Q: The target is bacterial large ribosomal subunit protein uL18: MNKNKLKAKRQWRRRKGARKTMIGTADKPRLAVYRSLNHVYAQVIDDLEGHTLASASTRDKGMGLDKTGGVEAAKAVGQKLAERASAAGVKKVVFDRGGFQYHGRVKALADGAREGGLQF

The starting minibinder is: MTAQEFMQRSISLLEAIAREFPDPEVAELVEEARENKNDVEGMLSVVMNFFEFADENASKFSPKVRALARALDQLFADYMLQRMND

Predicted complex (target, then binder):
Amino acid sequence: MNKNKLKAKRQWRRRKGARKTMIGTADKPRLAVYRSLNHVYAQVIDDLEGHTLASASTRDKGMGLDKTGGVEAAKAVGQKLAERASAAGVKKVVFDRGGFQYHGRVKALADGAREGGLQF
Amino acid sequence: MTAQEFMQRSISLLEAIAREFPDPEVAELVEEARENKNDVEGMLSVVMNFFEFADENASKFSPKVRALARALDQLFADYMLQRMND
């Protein structure tokens, strides 16, 4: 990615980051995705109540993952999140990808969540 | 750890990375981190932007820079797992 595209991307995020966060509610919570070098984390959040209704990550014990940094692991996290969200009574969410591009691990997590039954 | 501790440690690690890997984009990330020293959601975004930079530039990292990036990754993971369990 060239430097001009990186600078434009950061400038866009700074302008969008000024209080542009989606608000999740109990009826339609916010699906927030976070990624790091080797992991993905996802939460289903009721922003009005201020608590998380479901969560999953590549760090979850019992996931049985051989690798945590790939798209397969991210998809499994999405499926587990959907399972846990369903157990908490959540069907519909608003997807908050933050400033991430919709590809790679973020897309895989979203695909897994949809396959697991979350509507967004 | 507290959100303040997370933010301060994130700034310190990014500053160390900038000293060992001089790059205009890393310098900008350090300045953004300093601007977000009291805004944990902003800090999370800055650190995640660094991870994207690291994914694209890992082949250029020295062993020392790679260790600092891993330390930041571990700090981020510890804070995120704490948040998810709260």
């Amino acid at each position: 990615m060239n430097k001009n595209k990186l600078k434009a991307k950061r400038q866009w995020r700074r302008r969008k980051g000024a209080r542009k966060t989606m608000i999740g509610t109990a009826d339609k919570p916010r699906l927030a995705v976070y990624r790091s070098l080797n992991h993905v984390y996802a939460q289903v959040i009721d922003d009005l109540e201020g608590h998380t209704l479901a969560s999953a990550s590549t760090r979850d014990k019992g996931m049985g993952l051989d690798k945590t940094g790939g798209v397969e692991a991210a998809k499994a996290v999405g499926q587990k999140l959907a399972e846990r969200a369903s157990a908490a009574g959540v069907k519909k969410v608003v997807f908050d990808r933050g400033g991430f591009q919709y590809h790679g691990r973020v897309k895989a997590l979203a695909d897994g969540a949809r396959e697991g039954g979350l509507q967004f | 750890m507290t959100a303040q501790e997370f933010m301060q440690r994130s700034i310190s690690l990014l500053e160390a990375i900038a000293r060992e890997f001089p790059d205009p984009e890393v310098a900008e990330l350090v300045e953004e981190a300093r601007e977000n020293k009291n805004d944990v959601e902003g800090m999370l975004s800055v650190v995640m932007n660094f991870f994207e930079f690291a994914d694209e530039n890992a082949s250029k990292f020295s062993p020392k820079v790679r260790a600092l990036a891993r330390a930041l990754d571990q700090l981020f993971a510890d804070y995120m797992l704490q948040r998810m369990n709260d």

A: All structures and binding outcomes here are computational predictions, not measurements.

Q: With that binder as the template, what does D55->E do?

A: Predicted binding stays about the same. In binder helix 3, either acid forms salt bridges with the target's R35 and R105, though the pose shifts and binder E28 loses its bridge to target R10. The template keeps D55.

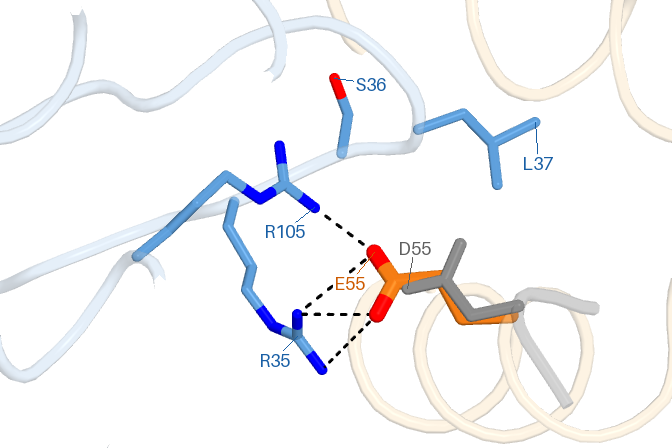
D55->E is shown with the old side chain gray, the new one orange, and target residues, including R35 and R105, blue. Throughout, dashed lines are the polar contacts of just the one model drawn; the text goes by what most predictions agree on, which may be fewer bonds.

Q: What about L44->F, F51->L and M84->F together?

A: The modelled interaction gets weaker, and the mutant has no reliable placement. In the template, F51 in helix 3 rests on target S36 and L37, L44 grazes target Y34, and M84 in helix 4 fits against target strand residues including Y41 and Q43. All remain hydrophobic, so shape may be the problem.

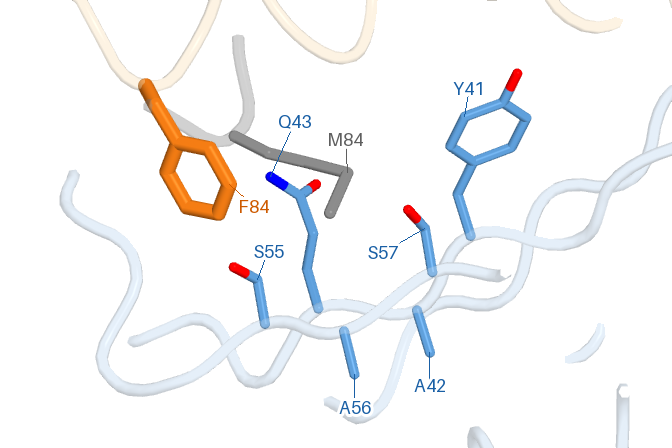
M84->F is overlaid on the template's pose beside target Y41, Q43 and S55.

Q: And E41->Y, F76->Y and M84->T?

A: This mutant is predicted to bind worse, with an uncertain pose. Binder E41 only brushes target Y34 in the template, but F76 in helix 4 lies against target Y34, S36 and Y41. Adding a hydroxyl there or shortening M84 could disturb the packing.

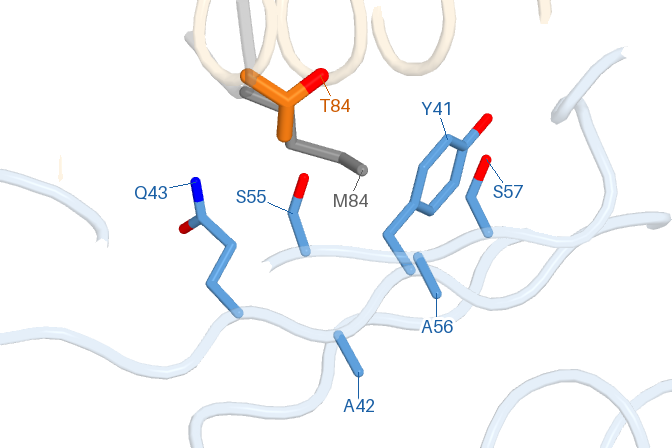
M84->T is overlaid on the template's pose near target Y41, Q43 and S55.

Q: How do D55->W, E56->Y and A77->D fare?

A: The modelled interaction gets much stronger, and this becomes the template. Where alanine in helix 4 hardly reaches the target, D77 hydrogen-bonds to target S36 and Y41 and makes a backbone hydrogen bond with R59. Binder W55 and Y56 have no stable contacts. The pose shifts, bringing binder E41 and L44 onto target Y34, while binder D73 loses its bond to target S36. D77 looks the likeliest contributor, but its effect isn't isolated.

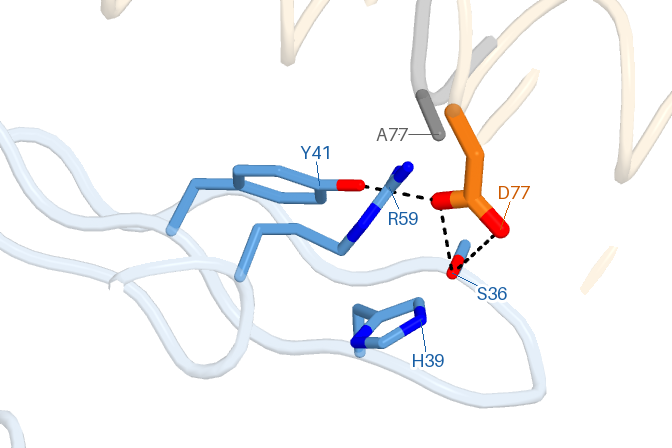
A77->D is shown with target S36, H39, Y41 and R59.

Q: What does E32->M do on that template?

A: It leaves predicted binding essentially unchanged and isn't kept. The glutamate in helix 2 has no consistent partner, while methionine lies against target W12 and R13, so extra contact need not bring a gain.

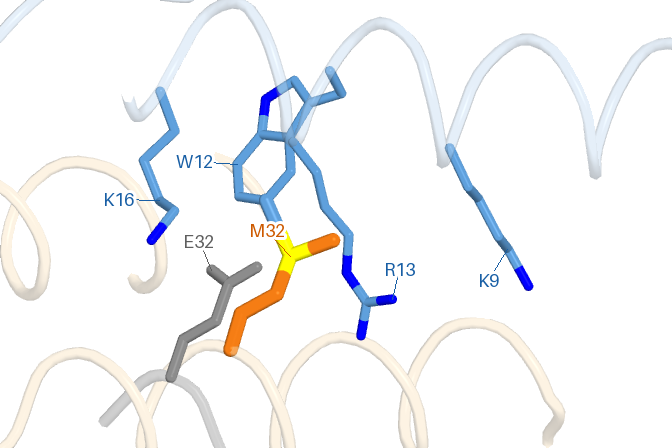
E32->M appears beside target W12 and R13.

Q: What happens with E41->Q, D73->Q and F76->S?

A: The mutant is predicted to bind far worse and finds no dependable pose. Template E41 hydrogen-bonds to target Y34, D73 to target N38 and the L37 backbone, and F76 covers target R35, S36 and Y41. Serine cannot fill the ring's space, and neutral amides may be poorer acceptors than the acids.

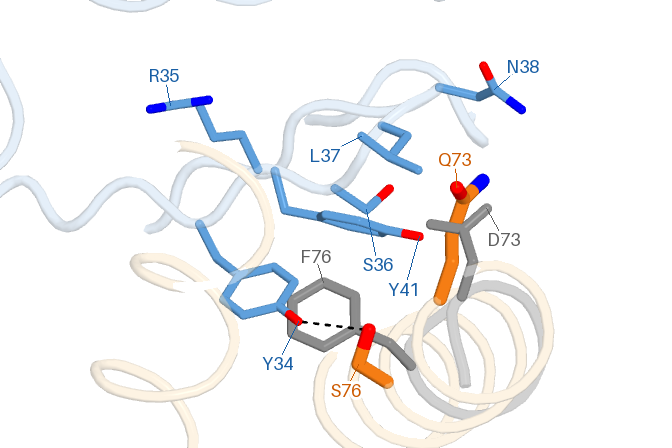
D73->Q and F76->S are shown with target S36, L37, N38 and Y41.

Q: And F51->Y, D73->F and R83->Y?

A: The modelled interaction gets much weaker, leaving the pose unresolved. Phenylalanine cannot reproduce D73's side-chain hydrogen bonding at the target's L37–N38 loop, and tyrosine may not replace R83's bonds from helix 4 to target Y34 and Q43. The added hydroxyl at binder position 51 could also matter.

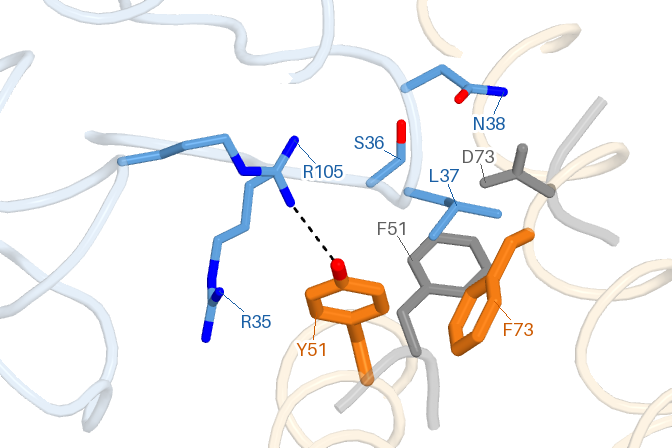
F51->Y and D73->F appear with target S36, L37 and N38.

Q: What about N49->Y, D73->A and M84->T?

A: Predicted binding is far worse. Binder Y49 gains contact with target K9, but A73 keeps only the packing against target L37, without the hydrogen bonds. T84 scarcely reaches target Y41, Q43 and S55, which methionine covers. Those losses plausibly outweigh the new contact.

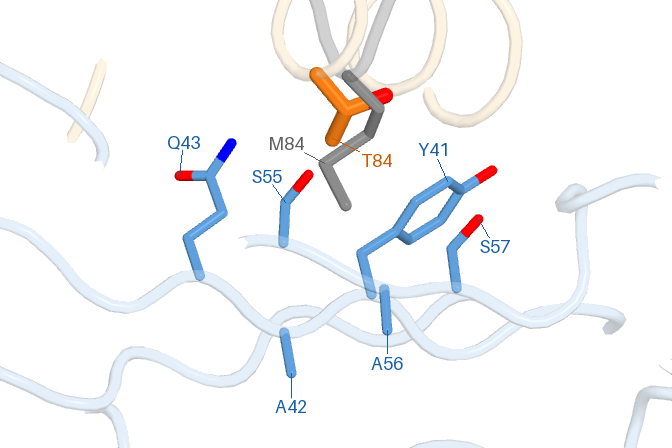
M84->T is shown against target Y41, Q43 and S55.

Q: How does D77->E fare alone?

A: The modelled interaction gets far weaker, with no trustworthy pose. The charge is unchanged, so the extra methylene probably moves the carboxylate out of position for target S36 and Y41.

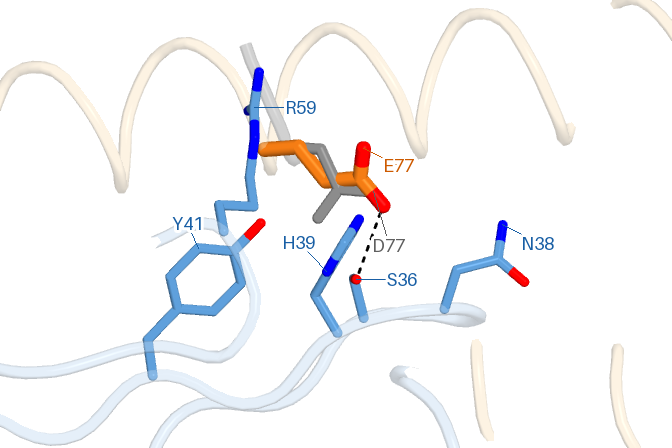
D77->E appears among target S36, H39, Y41 and R59.

Q: And E35->K, E41->S and D77->Y?

A: This combination is predicted to bind much worse and cannot be placed reliably. Binder E35 in helix 2 has no lasting contact to lose. Suspicion therefore falls on E41's hydrogen bond to target Y34 and D77's to target S36 and Y41.

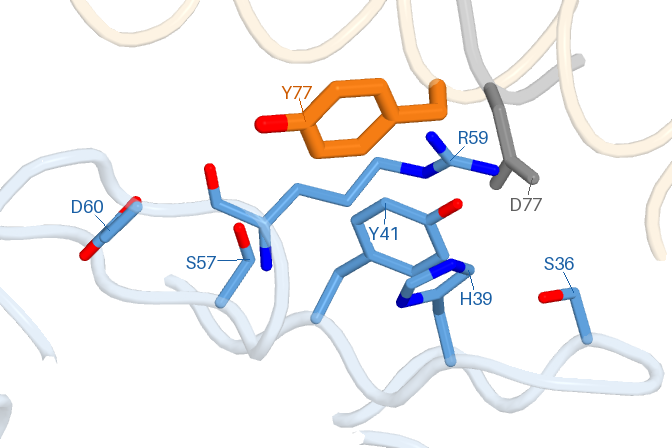
D77->Y is shown near target S36, H39, Y41 and R59.

Q: What does W55->E do?

A: The modelled interaction gets stronger, making this the new template. Tryptophan has no steady partner, whereas glutamate forms salt bridges with target R35 and R105 and touches L37. Those arginines appear to favor an acid, consistent with aspartate and glutamate performing alike earlier.

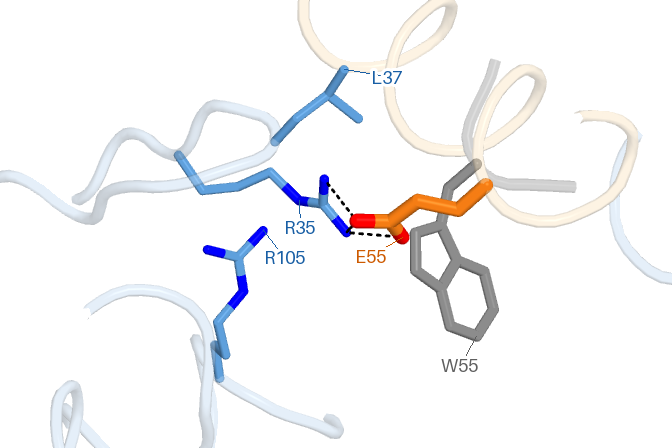
W55->E appears with target R35, L37 and R105.

Q: What happens with E32->S, L44->E and F76->R?

A: The mutant is predicted to bind far worse, and its pose is uncertain. In this template, E32 pairs with target R14, L44 rests on target Y34, and F76 lies against target R35, S36 and Y41. Serine removes a paired charge, while the other mutations put charges at packing positions, where shedding water is probably costly.

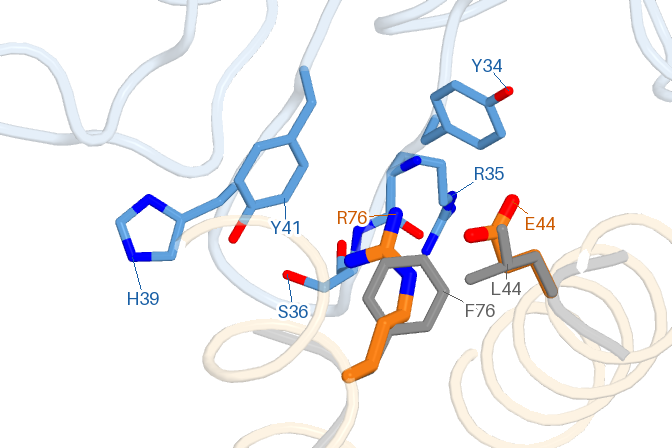
F76->R and L44->E are overlaid on the template's pose by target Y34, R35 and Y41.

Q: And D77->W by itself?

A: The modelled interaction becomes much weaker, and no clear pose emerges. Aspartate nestles against target H39 while bonding to S36 and Y41. Tryptophan lacks its acceptor oxygens and is probably too bulky.

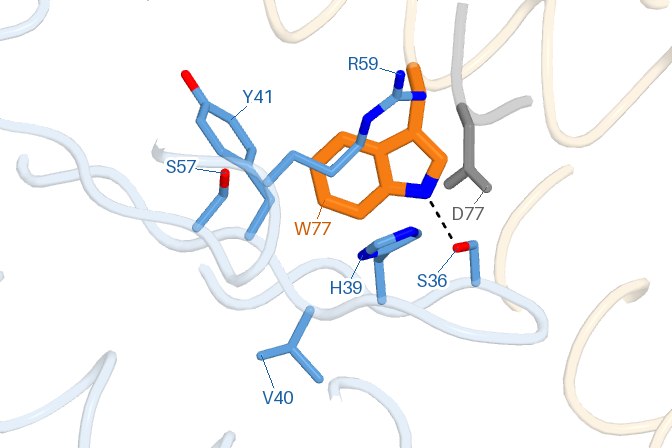
D77->W is shown among target S36, H39, Y41 and R59.

Q: What about E52->D?

A: Predicted binding holds about level, so the template stays. This helix 3 acid trades a salt bridge with target K9 for one with R35, which binder F51 now also touches. The exchange seems roughly even.

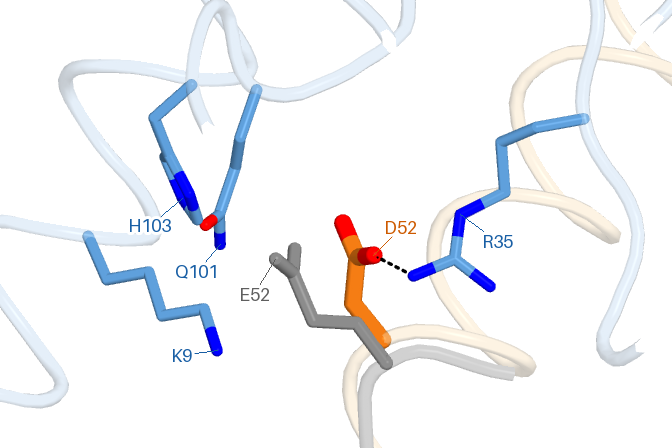
E52->D appears with target K9 and R35.

Q: How do F53->N, F76->D and R83->M fare?

A: They make the modelled interaction far weaker, without a credible pose. Template F53 has no regular target contact, but F76 sits against target R35, S36 and Y41, and R83 hydrogen-bonds to target Y34. Losing the ring and that donor could explain it, though their shares cannot be separated.

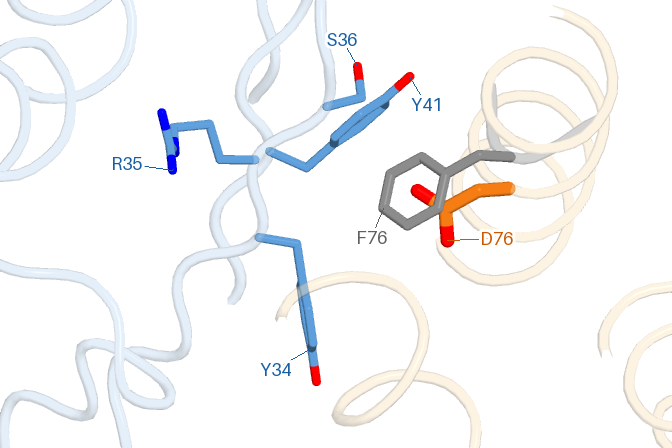
F76->D is shown with target Y34, R35, S36 and Y41.

Q: And E28->D, E41->R and D77->F?

A: This mutant is predicted to bind much worse, with its placement in doubt. It shortens the acid paired with target R10, reverses the charge beside target Y34, and removes the carboxylate bonded to target S36 and Y41. Given the single mutations of D77, that removal might suffice.

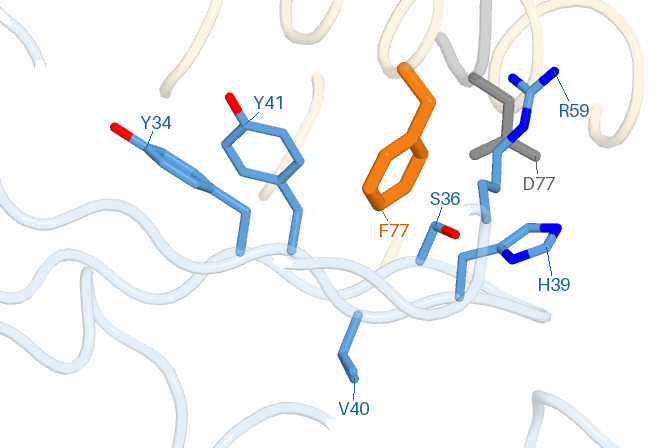
D77->F appears near target S36, H39, Y41 and R59.

Q: What do L29->D, A69->V and D86->Q do?

A: The modelled interaction gets stronger, and the template takes all three. Unlike leucine, D29 in helix 2 engages the target, forming salt bridges with R10 and R14. Binder E25 also gains contacts with target K7, R10 and R14. Binder V69 just grazes target L37, and the terminal Q86 has no stable contact. Charge matching along the target's basic helix is the likely explanation, though no mutant isolates it.

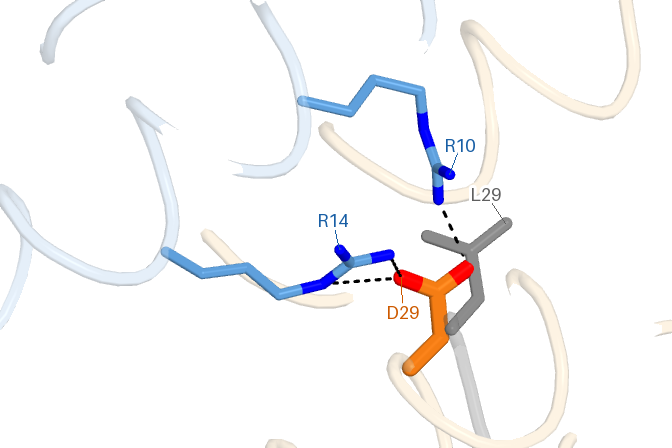
L29->D is shown with target R10 and R14.

Q: Which design is best overall?

A: That template, which is predicted to bind far better than the start. It carries L29->D, D55->E, E56->Y, A69->V, A77->D and D86->Q: MTAQEFMQRSISLLEAIAREFPDPEVAEDVEEARENKNDVEGMLSVVMNFFEFAEYNASKFSPKVRALVRALDQLFDDYMLQRMNQ

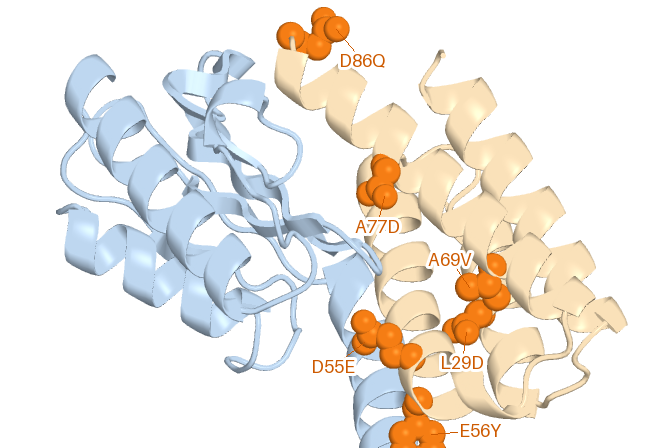
The final complex shows the target pale blue, the binder pale orange, and side chains differing from the start as orange spheres.

Q: What does this target want from a binder?

A: The predictions favor aspartate at binder position 77, hydrogen-bonded to target S36 and Y41. Around it, they favor hydrophobic binder residues L44, M48, F51, F76, M80 and M84 over the target's strands, with binder D73 bonding to the L37–N38 loop and binder E41 and R83 to target Y34. Support for these surrounding positions comes from contacts and combined mutations, so it is less direct.

They also favor acids facing the target's arginines: binder positions 25, 28, 29 and 32 toward R10 and R14, position 52 toward R13 and R35, and position 55 toward R105. Binder positions 52 and 55 tolerate either acid, whereas 77 does not. The changes to avoid are a longer or aromatic side chain at 77 and, more tentatively, polar or charged replacements for F76, loss of D73's hydrogen bonds, and a short or rigid substitute for M84.